# Tuning a minibinder against a Vibrio endonuclease domain-containing protein

The target is an endonuclease domain-containing protein from Vibrio, or possibly one domain of it.

Target sequence: MPLRTFNLKYQKKIRSQLRSNMPKPEEVLWQKIRRKQLGVKFRRQHGIGRYIVDFYCAELNLVIEIDGDSHFSDEGKEKDTIRDSFMETLGIKVLRFTNEEVMKQTESVLERLFNLVWSNNPL

Starting minibinder: MSEAYKVVDQMAKLFKQGKLDEMADLAIQNFKALEKEFAKPGATFDENPFKEFIDVVKEIFGGVKPDQLSENQVIDYLEEMFQDYFEENQ

Predicted structure:
């Protein structure tokens, strides 16, 4: 990425952050999985084809998505199906959590992720 | 903990103190540690382009008051910036 494009990208990201005053579910989960806290590296806001996913682990070929309220509409369900089909063609597994699961059942979410990492990354 | 993560943590503290030049200098002084953590194994990077990149990082953070971002937010942005820089030319 050219430095000019890099500069514009991050200035835009930071301006957007300054307009937000509340932690998002994505941020809550990121603070628990960053820096290989579960034993594998995750990237946040990672591009895969035309999609930007919430989290990606290349070692496990795993995408994590945190679904907002629009996920439960008929339009949201159709978009999820198309997105999941695309990930499947690339051999990528998709794991979805709701906003409520991440915010109110954080330890349960982390336990599921830890168990998945362990079963897919044997010693 | 990786030496790179210690560097990132110190950079965020320097930003919070308004010491933007010192933050940039710390990254430049620790280029090898940052390369080791954020670049793919076997990839090598030149220091001079990295110094130019750090000037851009300093410009980005220079547009933000220290109290507008938490220390953890600064850490997260720094790590994302280093990940992007070291991954893009591999």
């Amino acid at each position: 990425m050219p430095l000019r494009t890099f500069n514009l990208k991050y200035q835009k990201k930071i301006r957007s952050q300054l307009r937000s005053n509340m932690p998002k579910p994505e941020e809550v989960l990121w603070q628990k999985i960053r820096r290989k806290q579960l034993g594998v590296k995750f990237r946040r806001q990672h591009g895969i084809g035309r999609y930007i996913v919430d989290f990606y682990c290349a070692e496990l070929n795993l995408v994590i998505e945190i679904d907002g309220d629009s996920h439960f509409s008929d339009e949201g369900k159709e978009k999820d199906t198309i997105r999941d089909s695309f990930m499947e063609t690339l051999g990528i597994k998709v794991l979805r959590f709701t906003n409520e699961e991440v915010m109110k059942q954080t330890e349960s979410v982390l336990e599921r992720l830890f168990n998945l990492v362990w079963s897919n990354n044997p010693l | 903990m990786s030496e790179a993560y210690k560097v990132v943590d110190q950079m965020a503290k320097l930003f919070k103190q308004g010491k933007l030049d010192e933050m940039a200098d710390l990254a430049i002084q620790n280029f090898k540690a940052l390369e080791k953590e954020f670049a793919k194994p076997g990839a090598t990077f030149d220091e001079n382009p990295f110094k130019e990149f750090i000037d851009v990082v300093k410009e980005i953070f220079g547009g933000v008051k220290p109290d507008q971002l938490s220390e953890n937010q600064v850490i997260d942005y720094l790590e994302e910036m280093f990940q992007d820089y070291f991954e893009e030319n591999q």

Every structure and binding outcome here is computed, and none has been measured.

## 1. L69S

The first candidate puts serine in place of L69, a binder loop residue resting against target I14 and L18. Predicted affinity for L69S is badly compromised, so the starting design remains the incumbent. No reliable pose emerges, but serine is probably too small and polar to cover this hydrophobic patch.

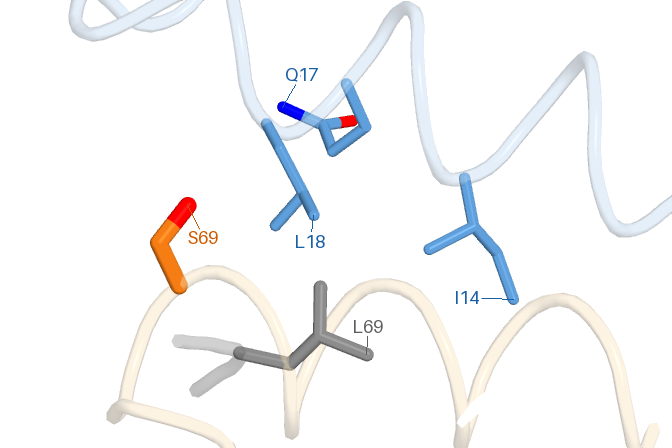
L69S overlaid on the earlier pose near target I14, Q17 and L18, with the old side chain gray, the new one orange and target residues blue. Throughout, dashed lines are the polar contacts of just the one model drawn; only those that persist from model to model count as bonds in the text.

## 2. E87N

On binder helix 4, E87 forms a salt bridge with target R43. Modeling suggests that E87N loosens binding relative to the incumbent. The binder's placement is uncertain, though a shorter, neutral asparagine would presumably give up that charge pairing.

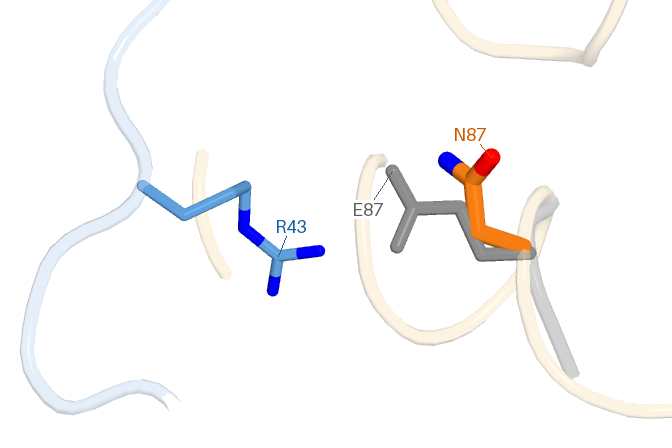
E87N overlaid on the earlier pose, beside target R43.

## 3. M81F

M81, also on binder helix 4, nestles against target F6 and Y10. What M81F is expected to do, basically, is reduce binding. There is no dependable pose to inspect, but a rigid ring may fit these aromatics less well than flexible methionine.

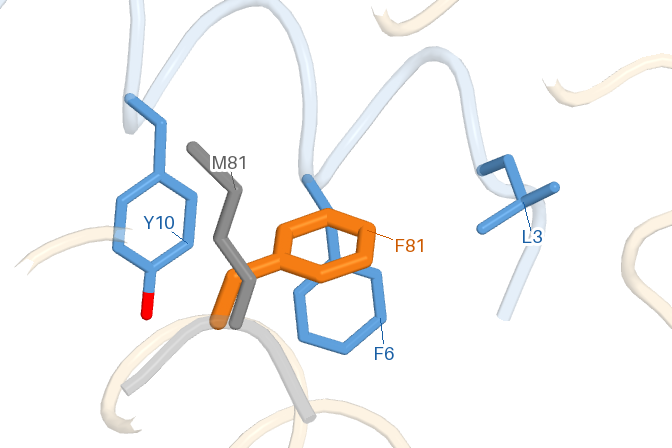
M81F with target L3, F6 and Y10.

## 4. D84Q

Binder D84, on helix 4, touches target F6, pairs with K9 and R43, and hydrogen-bonds to Y10. With D84Q, predicted binding suffers greatly. The complex cannot be modeled with confidence; the likely cost is losing a negative charge between two basic side chains.

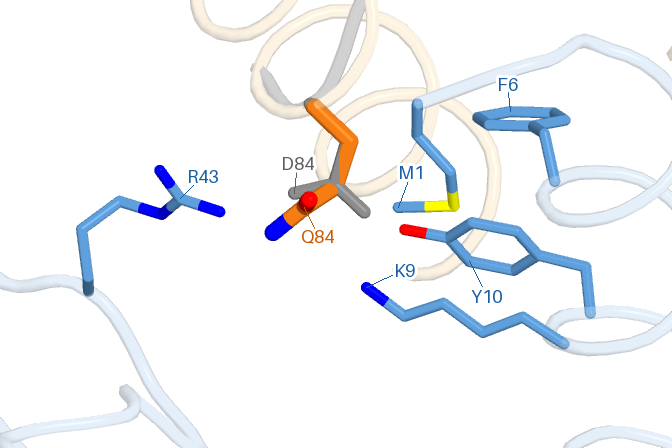
D84Q overlaid on the earlier pose, among target M1, F6, K9, Y10 and R43.

## 5. Y5W, Y77W and M81N

Y5, on binder helix 1, leans on target R35. On helix 4, Y77 contacts target Y10, I14 and Q17 and hydrogen-bonds to the K13 backbone, while binder M81 covers target F6 and Y10.

The computed affinity of the Y5W, Y77W and M81N variant comes out far behind the incumbent's. No trustworthy pose results. Bulky tryptophans or a polar asparagine facing aromatics could each be responsible.

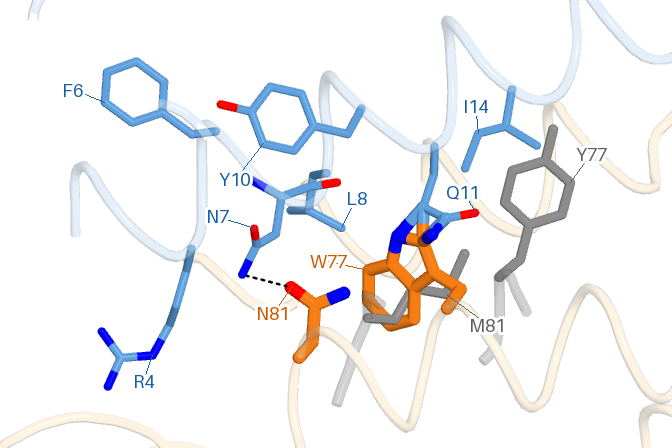
Y77W and M81N with target R4, F6, N7, L8, Y10, Q11 and I14.

## 6. L69Q, M81V and Q83E

This candidate changes binder L69, on target I14 and L18; binder M81, on target F6 and Y10; and binder Q83, which reaches from helix 4 to target R43. The combination is predicted to be a much poorer binder than the incumbent. Its pose is unresolved. Disturbing two hydrophobic contacts is a plausible cause, though no single mutation can be blamed.

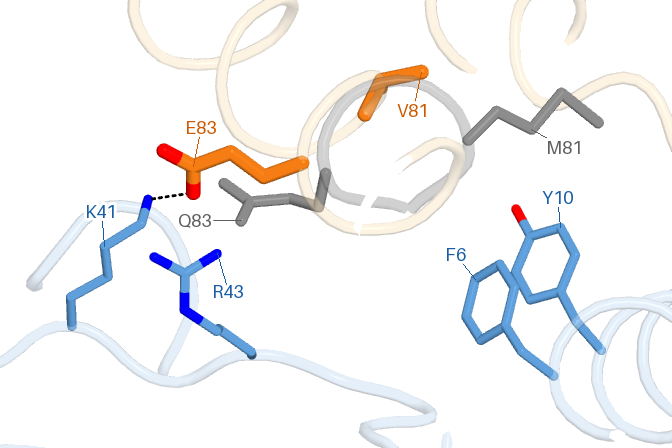
Q83E and M81V with target F6, Y10, K41 and R43.

## 7. E80D

E80, on binder helix 4, touches target Y10 and R44, makes a backbone hydrogen bond to Y10 and pairs with K13. Predicted affinity for E80D is improved, making it the new incumbent.

Aspartate keeps the contacts with target Y10 but switches its salt bridge from K13 to R44. Being one carbon shorter may place the charge better. A potentially repulsive approach between binder D76 and target E27 also disappears.

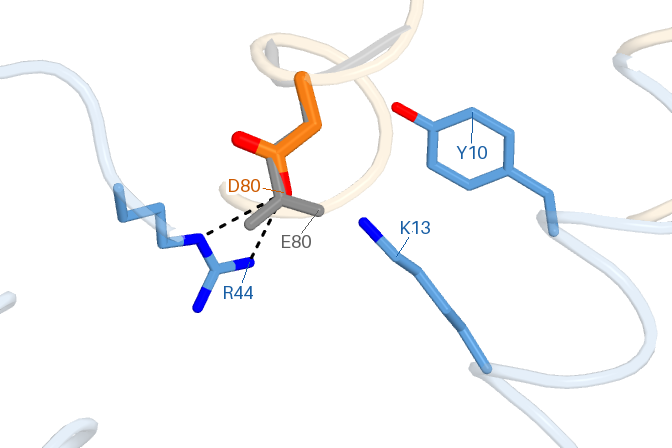
E80D with target Y10, K13 and R44.

## 8. E52I, D80N and E87R

Three binder acids change: E52 on helix 3, which only grazes target L3, and D80 and E87, which pair with target R44 and R43 respectively. Modeling suggests that E52I, D80N and E87R together loosen binding sharply. No clear pose forms. Removing two salt bridges and setting arginine opposite arginine probably suits this basic surface poorly.

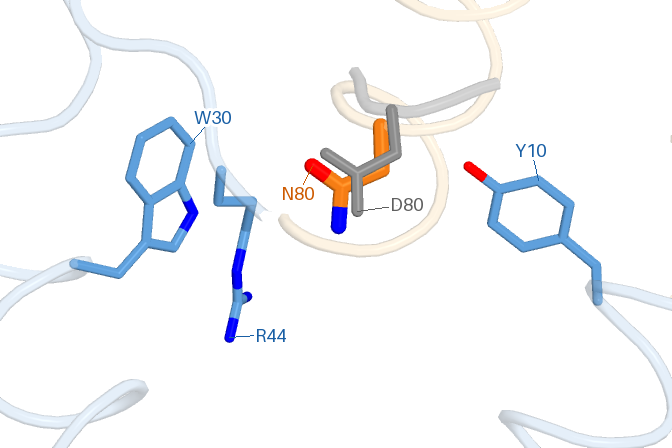
D80N with target Y10, W30 and R44.

## 9. L34F, Q83Y and E88Q

L34, on binder helix 2, has no lasting target contact. On helix 4, Q83 hydrogen-bonds to target K41 and touches R43, while binder E88 rests on target M1 and hydrogen-bonds to its backbone. What L34F, Q83Y and E88Q do in the prediction is boost binding, and all three carry forward.

Binder F34 still makes no steady contact, and Q88 keeps both interactions with target M1, which apparently need no charge. Binder Y83 lies against target K41 and R43, whose long side chains can suit an aromatic ring. This candidate alone cannot assign the credit.

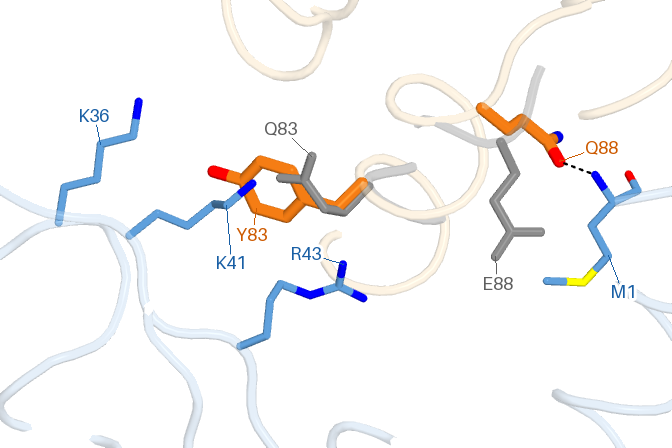
Q83Y and E88Q with target M1, K36, K41 and R43.

## 10. Q68E

Binder Q68 sits in a loop, touching target L18. With Q68E, predicted binding is essentially unaffected, and the incumbent keeps Q68. Glutamate makes the same contact, probably because its shape is similar. A new salt bridge from binder D76 to target R44 brings no evident gain.

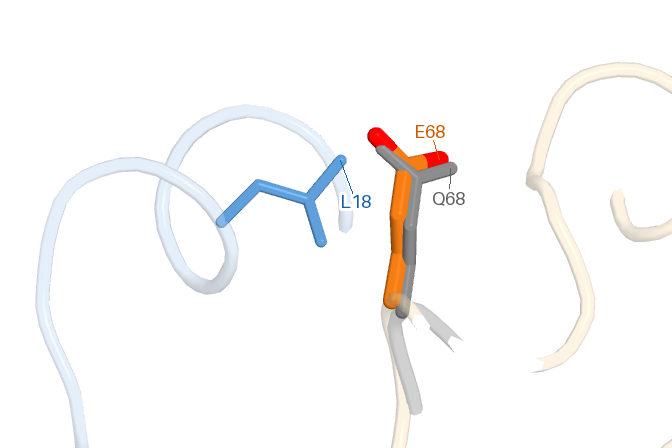
Q68E beside target L18.

## 11. Y83Q

Y83Q returns the binder residue lying on target K41 and R43 to glutamine. This variant's computed affinity comes out far behind the incumbent's.

Glutamine regains its hydrogen bond to target K41 and still touches R43, so the ring's broader surface appears to be worth more than that bond. This single reversal shows that binder Y83 matters in its own right.

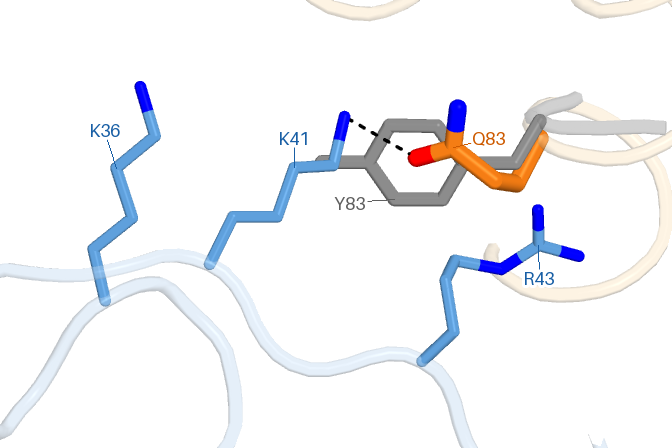
Y83Q with target K36, K41 and R43.

## 12. Y5E and F86Y

Binder Y5 touches target R35 and makes a backbone hydrogen bond to it, while F86, on binder helix 4, has no consistent target contact. With Y5E and F86Y, the design is predicted to be a better binder, and it becomes the incumbent.

Binder E5 still touches target R35, without the hydrogen bond, and binder Y86 gains no steady contact. Elsewhere, binder N72 and D76 settle against target R34, and binder E79 pairs with target K41. An acid may suit the basic loop around target R35, but the two mutations are not tested separately.

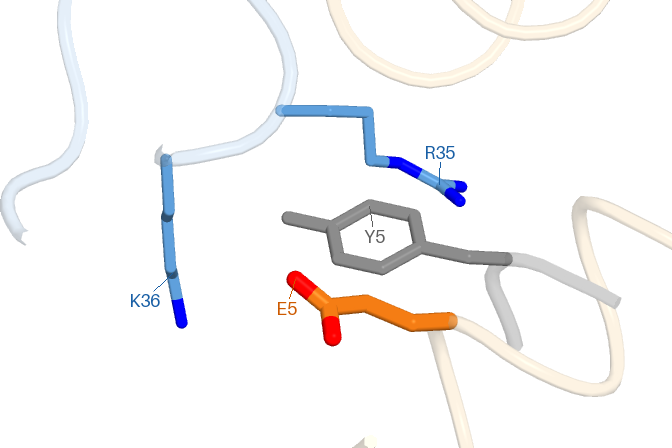
Y5E with target R35 and K36.

## 13. Y83E

Here glutamate replaces the binder tyrosine covering target K41 and R43. Predicted affinity for Y83E is severely compromised. The acid forms a salt bridge with target K41 and still contacts R43, yet it fares poorly, as glutamine does. This site seems to value aromatic packing above complementary charge.

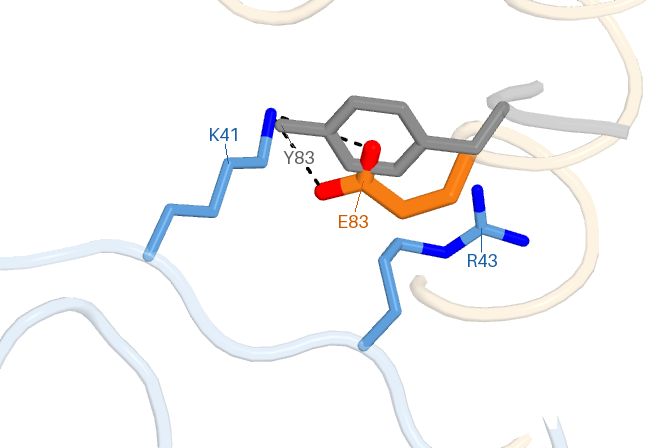
Y83E with target K41 and R43.

## 14. I60V

I60, on binder helix 3, fits against target F6, N7 and Y10. The modeled complex suggests that I60V loosens binding. Valine retains target N7 and Y10 but no longer reaches F6, so isoleucine's extra carbon probably fills useful space.

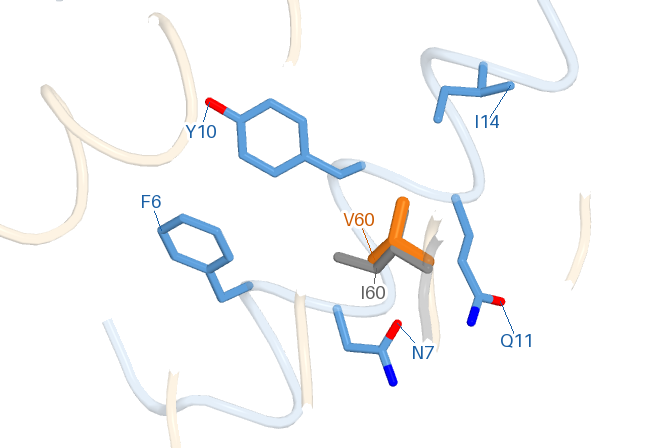
I60V with target F6, N7, Y10, Q11 and I14.

## 15. E5R

E5R reverses the charge where binder helix 1 meets target R35. Its expected effect, basically, is to reduce binding steeply. Arginine keeps that contact and adds a backbone hydrogen bond, but brings positive charge close to target R35 and K36. Repulsion is the likely problem, consistent with both tyrosine and glutamate faring better here.

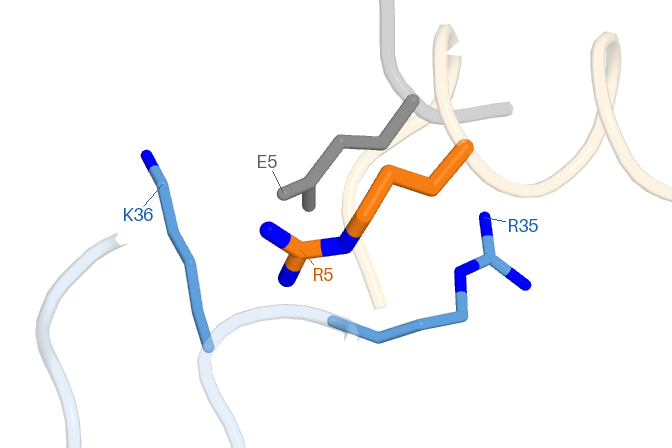
E5R with target R35 and K36.

## 16. I60Q and D76Q

Binder I60 contacts target F6, N7 and Y10. D76, on binder helix 4, lies against target W30 and R34, with a hydrogen bond to the first and a salt bridge to the second. With I60Q and D76Q, predicted binding suffers heavily.

Binder Q60 hydrogen-bonds to target N7 and Q11 but loses F6, and binder Q76 turns to target E27 and Q31. New contacts from binder E37 and F38 suggest a shifted pose. The added polar bonds apparently cannot replace the lost packing and charge pairing, though each mutation's share is unknown.

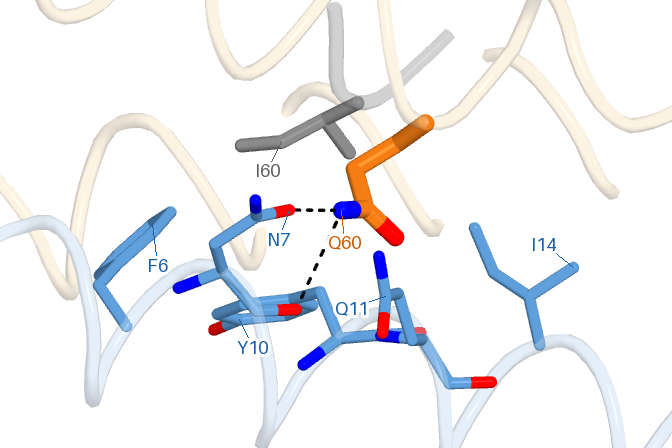
I60Q with target F6, N7, Y10, Q11 and I14.

## 17. V56H, E59D and D76W

On binder helix 3, V56 touches target L3 and N7, and binder E59 hydrogen-bonds to that same N7. Binder D76 engages target W30 and R34. The computed affinity of the V56H, E59D and D76W variant comes out far behind the incumbent's.

Binder H56 adds a hydrogen bond to target N7, which the shorter D59 scarcely reaches. Binder W76 spreads over target E26, E27, W30 and R44, giving up the R34 salt bridge. That loss may contribute, but position 76 is never changed alone.

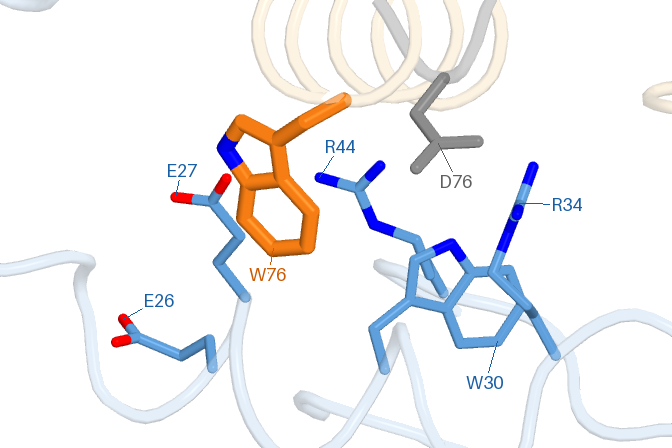
D76W with target E26, E27, W30, R34 and R44.

## The final design

Candidate 12 is the best overall, carrying Y5E, L34F, E80D, Q83Y, F86Y and E88Q. It is predicted to bind far better than the start, with a confidently modeled interface.

Final sequence: MSEAEKVVDQMAKLFKQGKLDEMADLAIQNFKAFEKEFAKPGATFDENPFKEFIDVVKEIFGGVKPDQLSENQVIDYLEDMFYDYYEQNQ

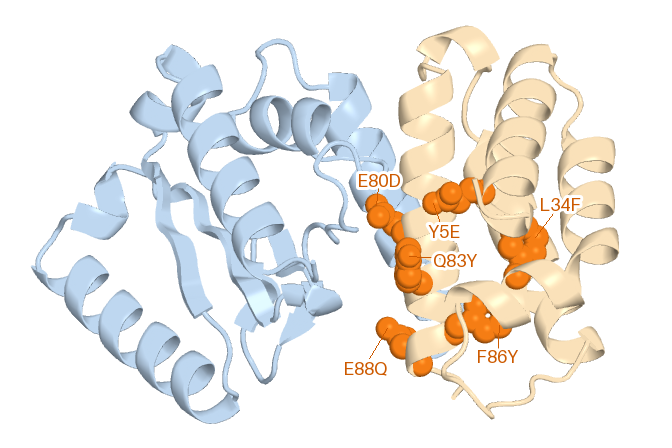
The final complex, with the target pale blue, the binder pale orange and side chains that differ from the start as orange spheres.

## What this target wants

The predictions favor well-fitted hydrophobic side chains along target F6, Y10, I14 and L18: isoleucine at binder position 60, leucine at 69 and methionine at 81. Binder F53, V56 and Y77 extend this packing, though none is tested alone.

Facing the target's basic residues, they favor acids on binder helix 4: aspartate at 80 and 84 and glutamate at 87, with less direct support for D76 and E79. Position 83 is the exception, strongly preferring tyrosine to glutamine or glutamate. Positions 68 and 88 appear to accept either of those two.

The changes to avoid, by these predictions, are shrinking the hydrophobic contacts or making them polar, putting phenylalanine at binder position 81, neutralizing the salt-bridging acids, and placing positive charge beside target R35 and K36.